# Redesigning a Minibinder Against an Archaeal HxlR-like Helix-Turn-Helix Protein

The target is an HxlR-like helix-turn-helix protein from Archaea.

Target sequence: MNNPSSCAAQDALSLVSKKWLLLALNSIAVYGTSRYNQLLERLSPISPKGLADVLKLMEDNGLIYKSRNKDSVGYAITSKGSDLDKAALPLLKWSRPFCKDEECSLAVEIDGQLSKSHISK

Starting binder, 68 residues: SNLSEEEKEEIREMGRDDFLDEMAMLEAIREEYAQQPGGEEAVRAVEQMMKENERGYELFLRKLEAAQ

Here is the predicted structure of the unmutated complex.
């Protein structure tokens, strides 16, 4: 708890300000349960540590959880994470024109028109 | 991007565990299908998934090496 008057909006803004968090969350929302190595490939410019840090932050804040059953292993989105992803879609769409290079190639499902994306399955 | 040796080892284990956990699951599934009559197509599908898992792990290793 940061202070006695902690604000939910302040907490939410601190989360969405983390580099890669919204893009990683959206990747899990779009593709479903996703393993670390799959996310690393989809978010191509992200470093291994950058992805590890974002995944831990999302887990700690209840946006995703790690599924470990025998039929499915990976990070799955929670209802709270899904709500955040949906709330962030307009922002992600707005931000697309500022992207240069492939570091923003994740936004395929958001646009529906990402003809130059090289997103792996 | 320069990682300490300890950070690099933690990340290496994360990518390795991801690869090994998936491979163990796929090998168990492959063995199950291999024991079934007519399971050859399913075995080939699982083997393709295993190759994709290996490719993902190779990418991880290259990215970790580049993050020195």

Every structure and every effect on binding described here is computed from models, and none has been tested at the bench.

## E22M

The first swap, E22M, falls on helix 1 of the binder. In the starting design, which serves as the first template, Glu22 lies against the target's Arg35 and forms a salt bridge with it. For the binder carrying E22M, association with the target is predicted to be disfavored relative to the template, by a plain but not drastic margin. Met22 still rests on Arg35, but the salt bridge is gone. The likely reason is that a neutral thioether cannot replace a negative charge facing an arginine. The template stays as it was, with Glu22.

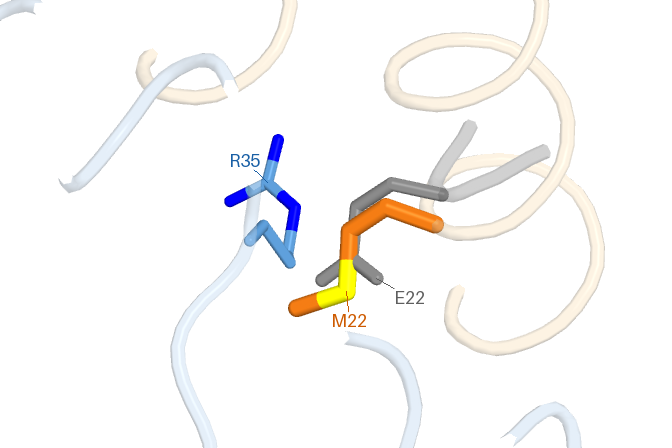
Close-up of E22M, with the old side chain in gray, the new one in orange and the target's Arg35 in blue. In every panel, a dashed line is a polar contact in that particular model; the text counts only contacts that most of the models share.

## E22F

The same position is now given an aromatic ring. The template's Glu22 again supplies both packing and a salt bridge to the target's Arg35, and E22F removes the charge while adding a broad, flat surface. What the E22F variant does to predicted binding, relative to the template, is essentially nothing. Phe22 packs on Arg35 without any salt bridge. An aromatic ring can stack favorably against an arginine side chain, which may offset the lost charge in a way methionine does not. With no gain to justify a change, Glu22 is kept.

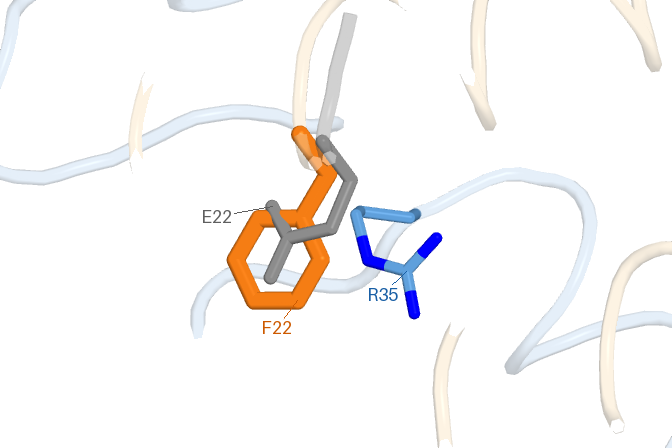
Close-up of E22F, showing the target's Arg35.

## R55H

On helix 2 of the binder, Arg55 forms a salt bridge with the target's Glu41. The swap R55H puts a shorter side chain there, one that is mostly uncharged at neutral pH. R55H, binder against the target: a predicted regression from the template, plain in size. His55 makes no lasting contact with the target in the model, so the salt bridge to Glu41 disappears and nothing takes its place. Reduced reach and weaker positive charge probably both contribute. Arg55 remains in the template.

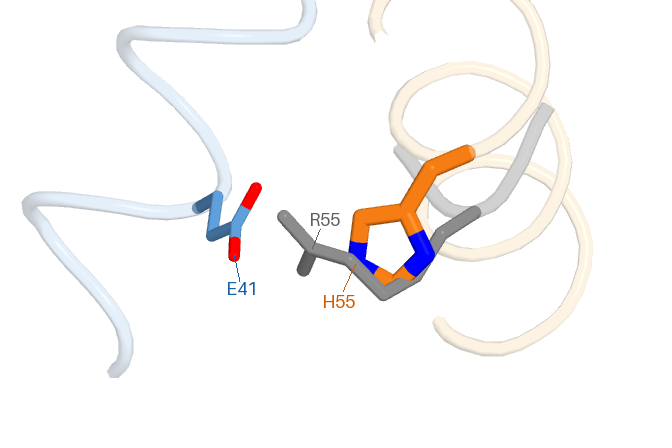
Close-up of R55H, showing the target's Glu41.

## D18E

Asp18, in the middle of helix 1, is the busiest residue of the template. It packs on the target's Arg35, Tyr36 and Asn37, forms a salt bridge with Arg35, and hydrogen-bonds to both Asn37 and the backbone of Tyr36. D18E preserves the negative charge and lengthens the side chain by one methylene. When compared with the template, D18E is predicted to produce much looser binding. The model gives no dependable placement for this variant, so its new contacts cannot be read. Since the charge is unchanged, the extra length is the likely culprit: the site seems to need a carboxylate held close. Asp18 stays.

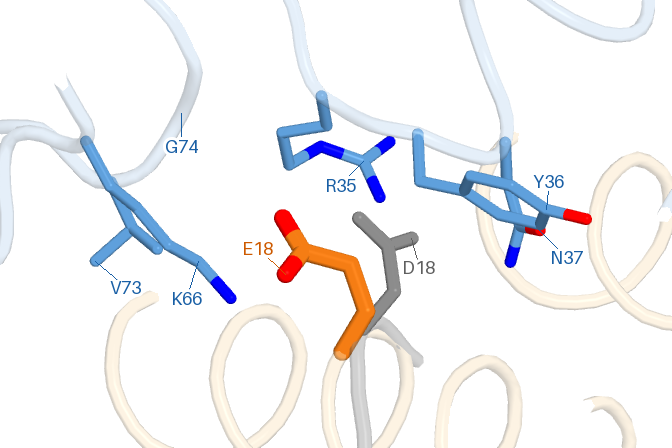
Close-up of D18E, the variant laid onto the earlier design's pose, with the target's Arg35, Tyr36, Asn37, Lys66, Val73 and Gly74.

## N53W

Asn53 on helix 2 hydrogen-bonds to the target's Arg35, the same arginine that Asp18 and Glu22 engage from helix 1. N53W replaces this small polar side chain with the largest aromatic one. For the binder carrying N53W, association with the target is predicted to be strongly disfavored relative to the template. The modelled complex is too uncertain to say where Trp53 goes. A plausible reading is that the indole is too bulky for a spot where a compact amide fits. The template goes forward with Asn53.

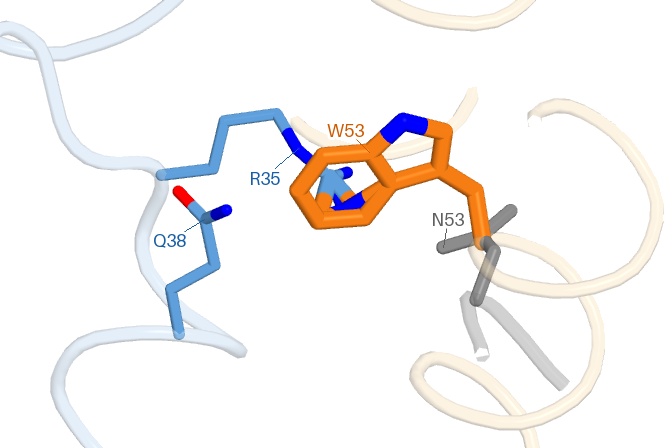
Close-up of N53W, showing the target's Arg35 and Gln38.

## F19L

Phe19 sits beside Asp18 on helix 1, but its own contact with the target is marginal, no more than a graze against Asn37. F19L trades the aromatic ring for a smaller aliphatic side chain. What the F19L variant does to predicted binding, relative to the template, is reduce it, and by a large amount. No reliable pose emerges, and so slight a contact with Asn37 does not explain so large a loss. Perhaps the ring matters more to the binder's own packing than to the target, though the contacts cannot show this. Phe19 is retained.

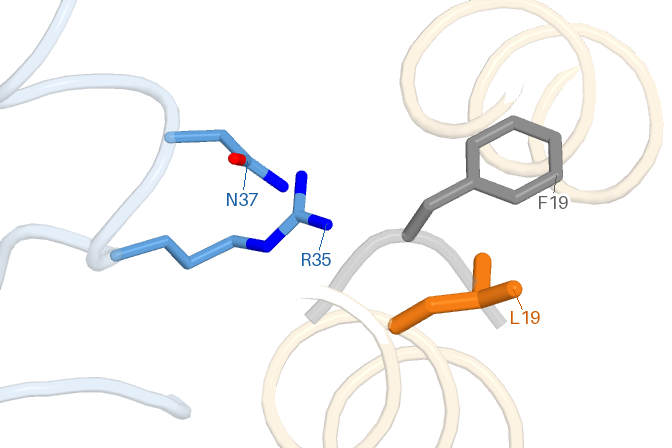
Close-up of F19L, showing the target's Arg35 and Asn37.

## E22D

Position 22 comes up again, this time with the charge preserved. The template's Glu22 packs on the target's Arg35 and pairs with it electrostatically, and E22D shortens the side chain by one methylene. E22D, binder against the target: a severe predicted regression from the template. The variant's placement is not trustworthy, so no new contacts can be listed. Aspartate may simply be too short to reach Arg35 from here, which would fit with the longer Met22 and Phe22 both keeping their packing on it. Glu22 holds its place.

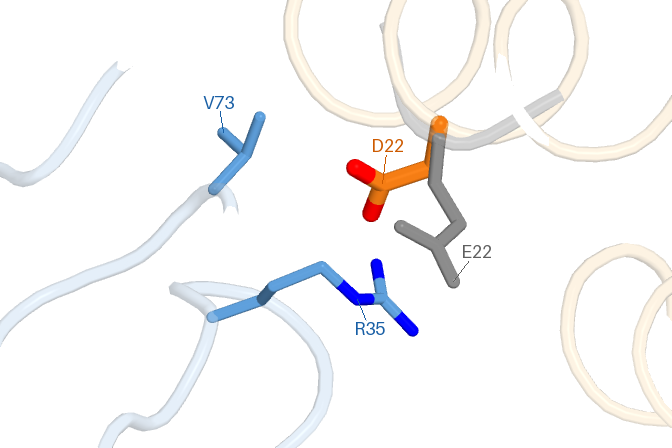
Close-up of E22D, the variant laid onto the earlier design's pose, with the target's Arg35 and Val73.

## E7F

Near the start of helix 1, Glu7 comes only marginally close to the target's Lys49. E7F exchanges its negative charge for a large hydrophobic ring. When compared with the template, E7F is predicted to produce far looser binding. The model does not settle on a credible arrangement, and the weak original contact is not enough to account for the size of the drop. Losing a negative charge near a lysine may be part of it. The template keeps Glu7.

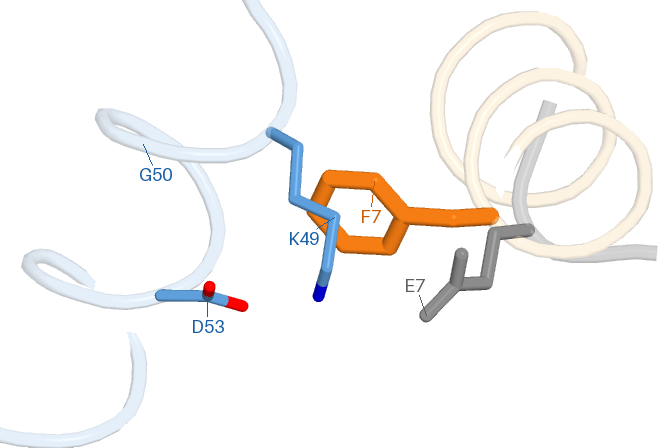
Close-up of E7F, the variant laid onto the earlier design's pose, with the target's Lys49, Gly50 and Asp53.

## K63Y

Toward the end of helix 2, Lys63 does two jobs. Its side chain hydrogen-bonds to the target backbone at Leu40 and Ser44, and it packs on Leu40 and Pro48. K63Y puts a rigid aromatic side chain in place of this long, flexible one. For the binder carrying K63Y, association with the target is predicted to be heavily disfavored relative to the template. The pose is too poorly defined to show what Tyr63 touches. The probable cost is the lysine's flexible, charged amine, which a phenol does not replace. Lys63 remains.

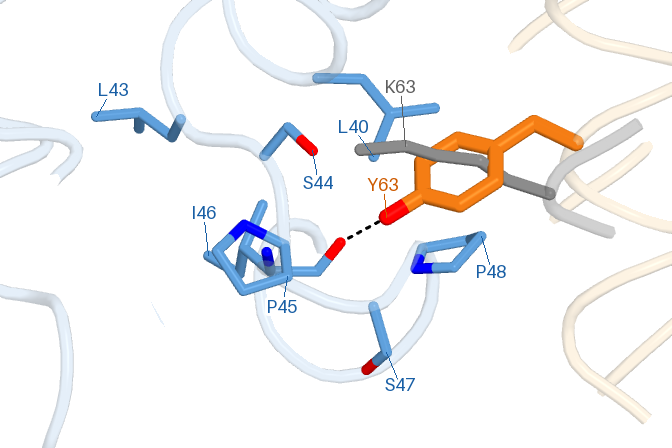
Close-up of K63Y, showing the target's Leu40, Leu43, Ser44, Pro45, Ile46, Ser47 and Pro48.

## G15A

Gly15 on helix 1 has no side chain, and it is the binder's backbone here that hydrogen-bonds to the target's Asn37. G15A adds a single methyl group. What the G15A variant does to predicted binding, relative to the template, is reduce it sharply. The model offers no secure pose from which to read contacts. Even a methyl may be too much bulk where the binder's backbone comes this close to the target. The glycine is kept.

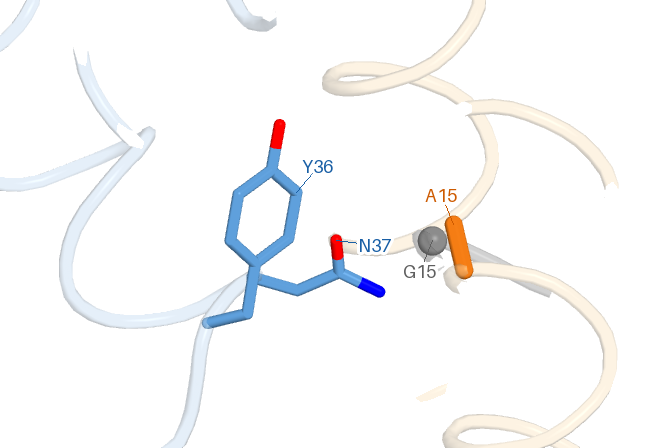
Close-up of G15A, the variant laid onto the earlier design's pose, with the target's Tyr36 and Asn37.

## L59F

Leu59 on helix 2 packs on the target's Glu41, a neighbor of Leu40. L59F widens the side chain into an aromatic ring. L59F, binder against the target: a predicted improvement on the template, plain in size. Phe59 still packs on Glu41 and now covers Leu40 as well. Nearby, Lys63 gives up its hydrogen bond to the backbone of Leu40 and gains one to the backbone of Ile46. The larger hydrophobic surface against Leu40 is the likeliest benefit. This design becomes the template, so Phe59 is carried into what follows.

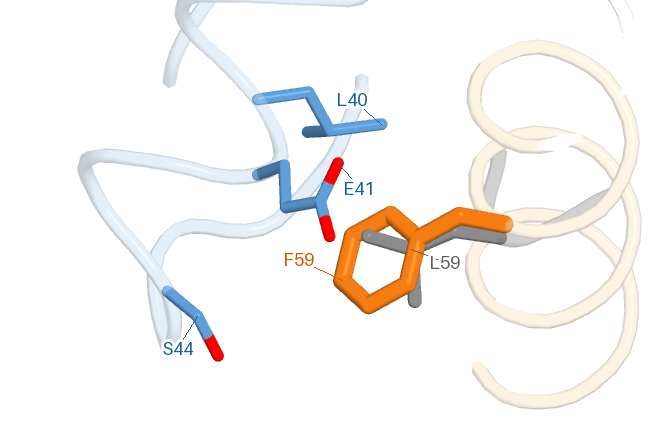
Close-up of L59F, showing the target's Leu40, Glu41 and Ser44.

## M14D

Met14 on helix 1 packs on the target's Tyr36 and Ala52. M14D puts a short, charged side chain in its place. When compared with the new template, M14D is predicted to produce dramatically looser binding. No believable pose is available for Asp14. The natural inference is that a carboxylate is poorly suited to the largely nonpolar surface offered by Tyr36 and Ala52. The template continues with Met14 and Phe59.

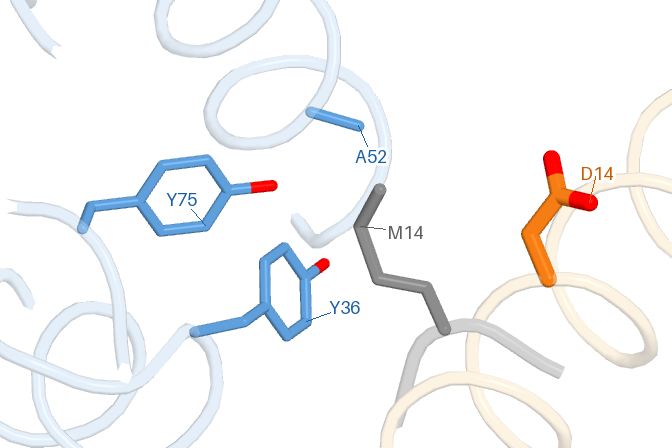
Close-up of M14D, showing the target's Tyr36, Ala52 and Tyr75.

## M25L

Further along helix 1, Met25 packs on the target's Lys70, Asp71 and Ser72, at the edge of the strand region. M25L substitutes a more compact, branched hydrophobic side chain. For the binder carrying M25L, association with the target is predicted to be favored over the template, again by a plain margin. Leu25 packs on Lys70 and Ser72 but no longer on Asp71, so the gain does not come from a wider footprint. A stiffer side chain that gives up less freedom on binding is one possible explanation. The template now carries both Phe59 and Leu25.

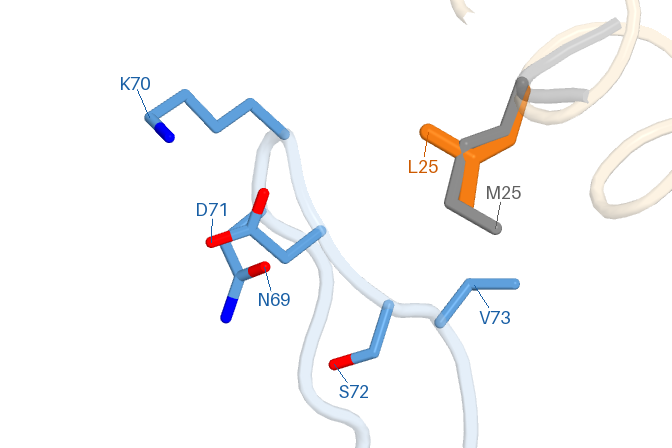
Close-up of M25L, showing the target's Asn69, Lys70, Asp71, Ser72 and Val73.

## F60Y

Phe60, next to Phe59 on helix 2, packs on the target's Tyr36 and Leu40. F60Y adds only a hydroxyl group. What the F60Y variant does to predicted binding, relative to the template, is reduce it by a wide margin. Yet Tyr60 still packs on Tyr36 and Leu40 and even adds Asn37, so the contact list does not explain the loss. Burying a polar hydroxyl among hydrophobic groups may carry a cost that contacts alone do not reveal. Phe60 stays.

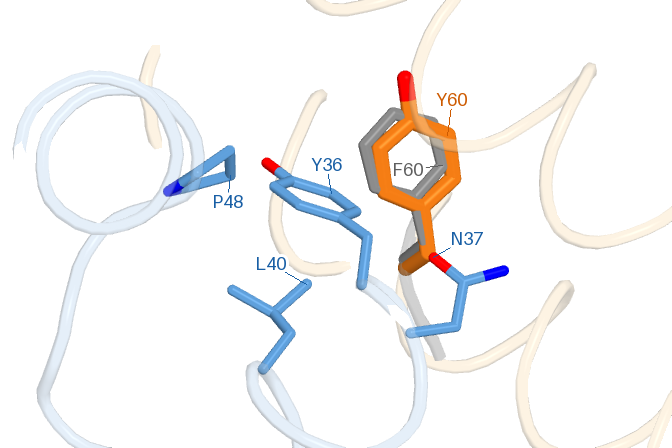
Close-up of F60Y, showing the target's Tyr36, Asn37, Leu40 and Pro48.

## L3Q

Leu3, in the loop before helix 1, packs on the target's Lys49. L3Q makes this side chain polar. L3Q, binder against the target: no predicted change from the template. Gln3 has no lasting contact with the target, and Glu7 also loses its packing on Lys49, while Leu25 picks up Asp71. These small losses and gains may roughly cancel. Leu3 remains in the template.

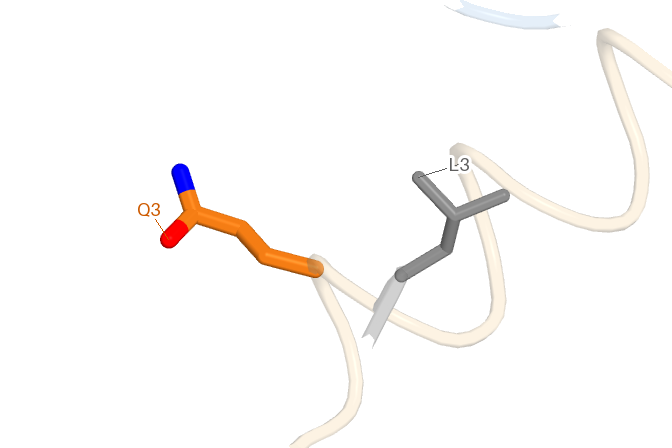
Close-up of L3Q, the old binder laid onto the new pose, with no target residue close enough to be drawn.

## I29A

Ile29, near the end of helix 1, just reaches the target's Lys70. I29A trims it to a methyl group. When compared with the template, I29A is predicted to produce equivalent binding. Ala29 has no steady contact with the target, while Leu25 gains packing on Val73. So little was at stake at this position that a neutral result is unsurprising. Ile29 is kept.

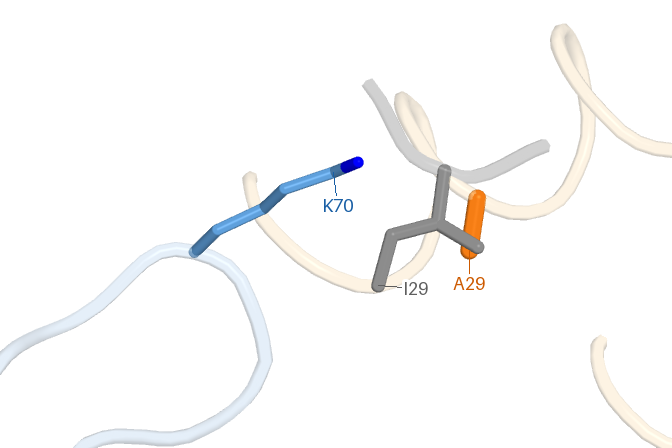
Close-up of I29A, showing the target's Lys70.

## The final design

The best design overall is the starting binder with L59F/M25L, and it is predicted to bind far better than the start. Each swap was tested singly against the template of its time, so each has its own predicted gain, with that of M25L measured in the presence of Phe59.

Final binder: SNLSEEEKEEIREMGRDDFLDEMALLEAIREEYAQQPGGEEAVRAVEQMMKENERGYEFFLRKLEAAQ

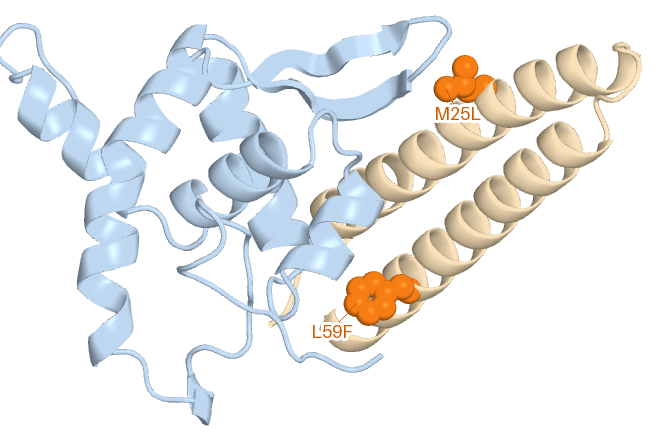
The whole final complex, with the target in pale blue, the binder in pale orange and the side chains that differ from the start as orange spheres.

## What this target wants from a binder

The predictions favor a binder that surrounds the target's Arg35 with polar and acidic groups of the right size. At position 18 that means aspartate, as glutamate is too long. At position 22 it means glutamate: aspartate fares far worse and methionine somewhat worse, while phenylalanine holds even, so packing on Arg35 can apparently stand in for charge there. At position 53, a small asparagine is favored over bulky tryptophan.

Around Tyr36, Leu40 and Ala52, the predictions favor hydrophobic side chains: methionine at 14, and phenylalanine at both 59 and 60. A charge at 14 or a hydroxyl at 60 is best avoided. Glycine at 15 lets the backbone approach Asn37, and even alanine is disfavored.

At the rim, arginine at 55 pairs with Glu41, and lysine at 63 reaches the target's backbone; histidine and tyrosine, respectively, are poor substitutes. Leucine at 25 suits the surface around Lys70 and Ser72. Positions 3 and 29 tolerate the one change tried at each, so they offer some freedom. Glu7 and Phe19 are best left alone, although their slight contacts do not explain why changing them is predicted to cost so much.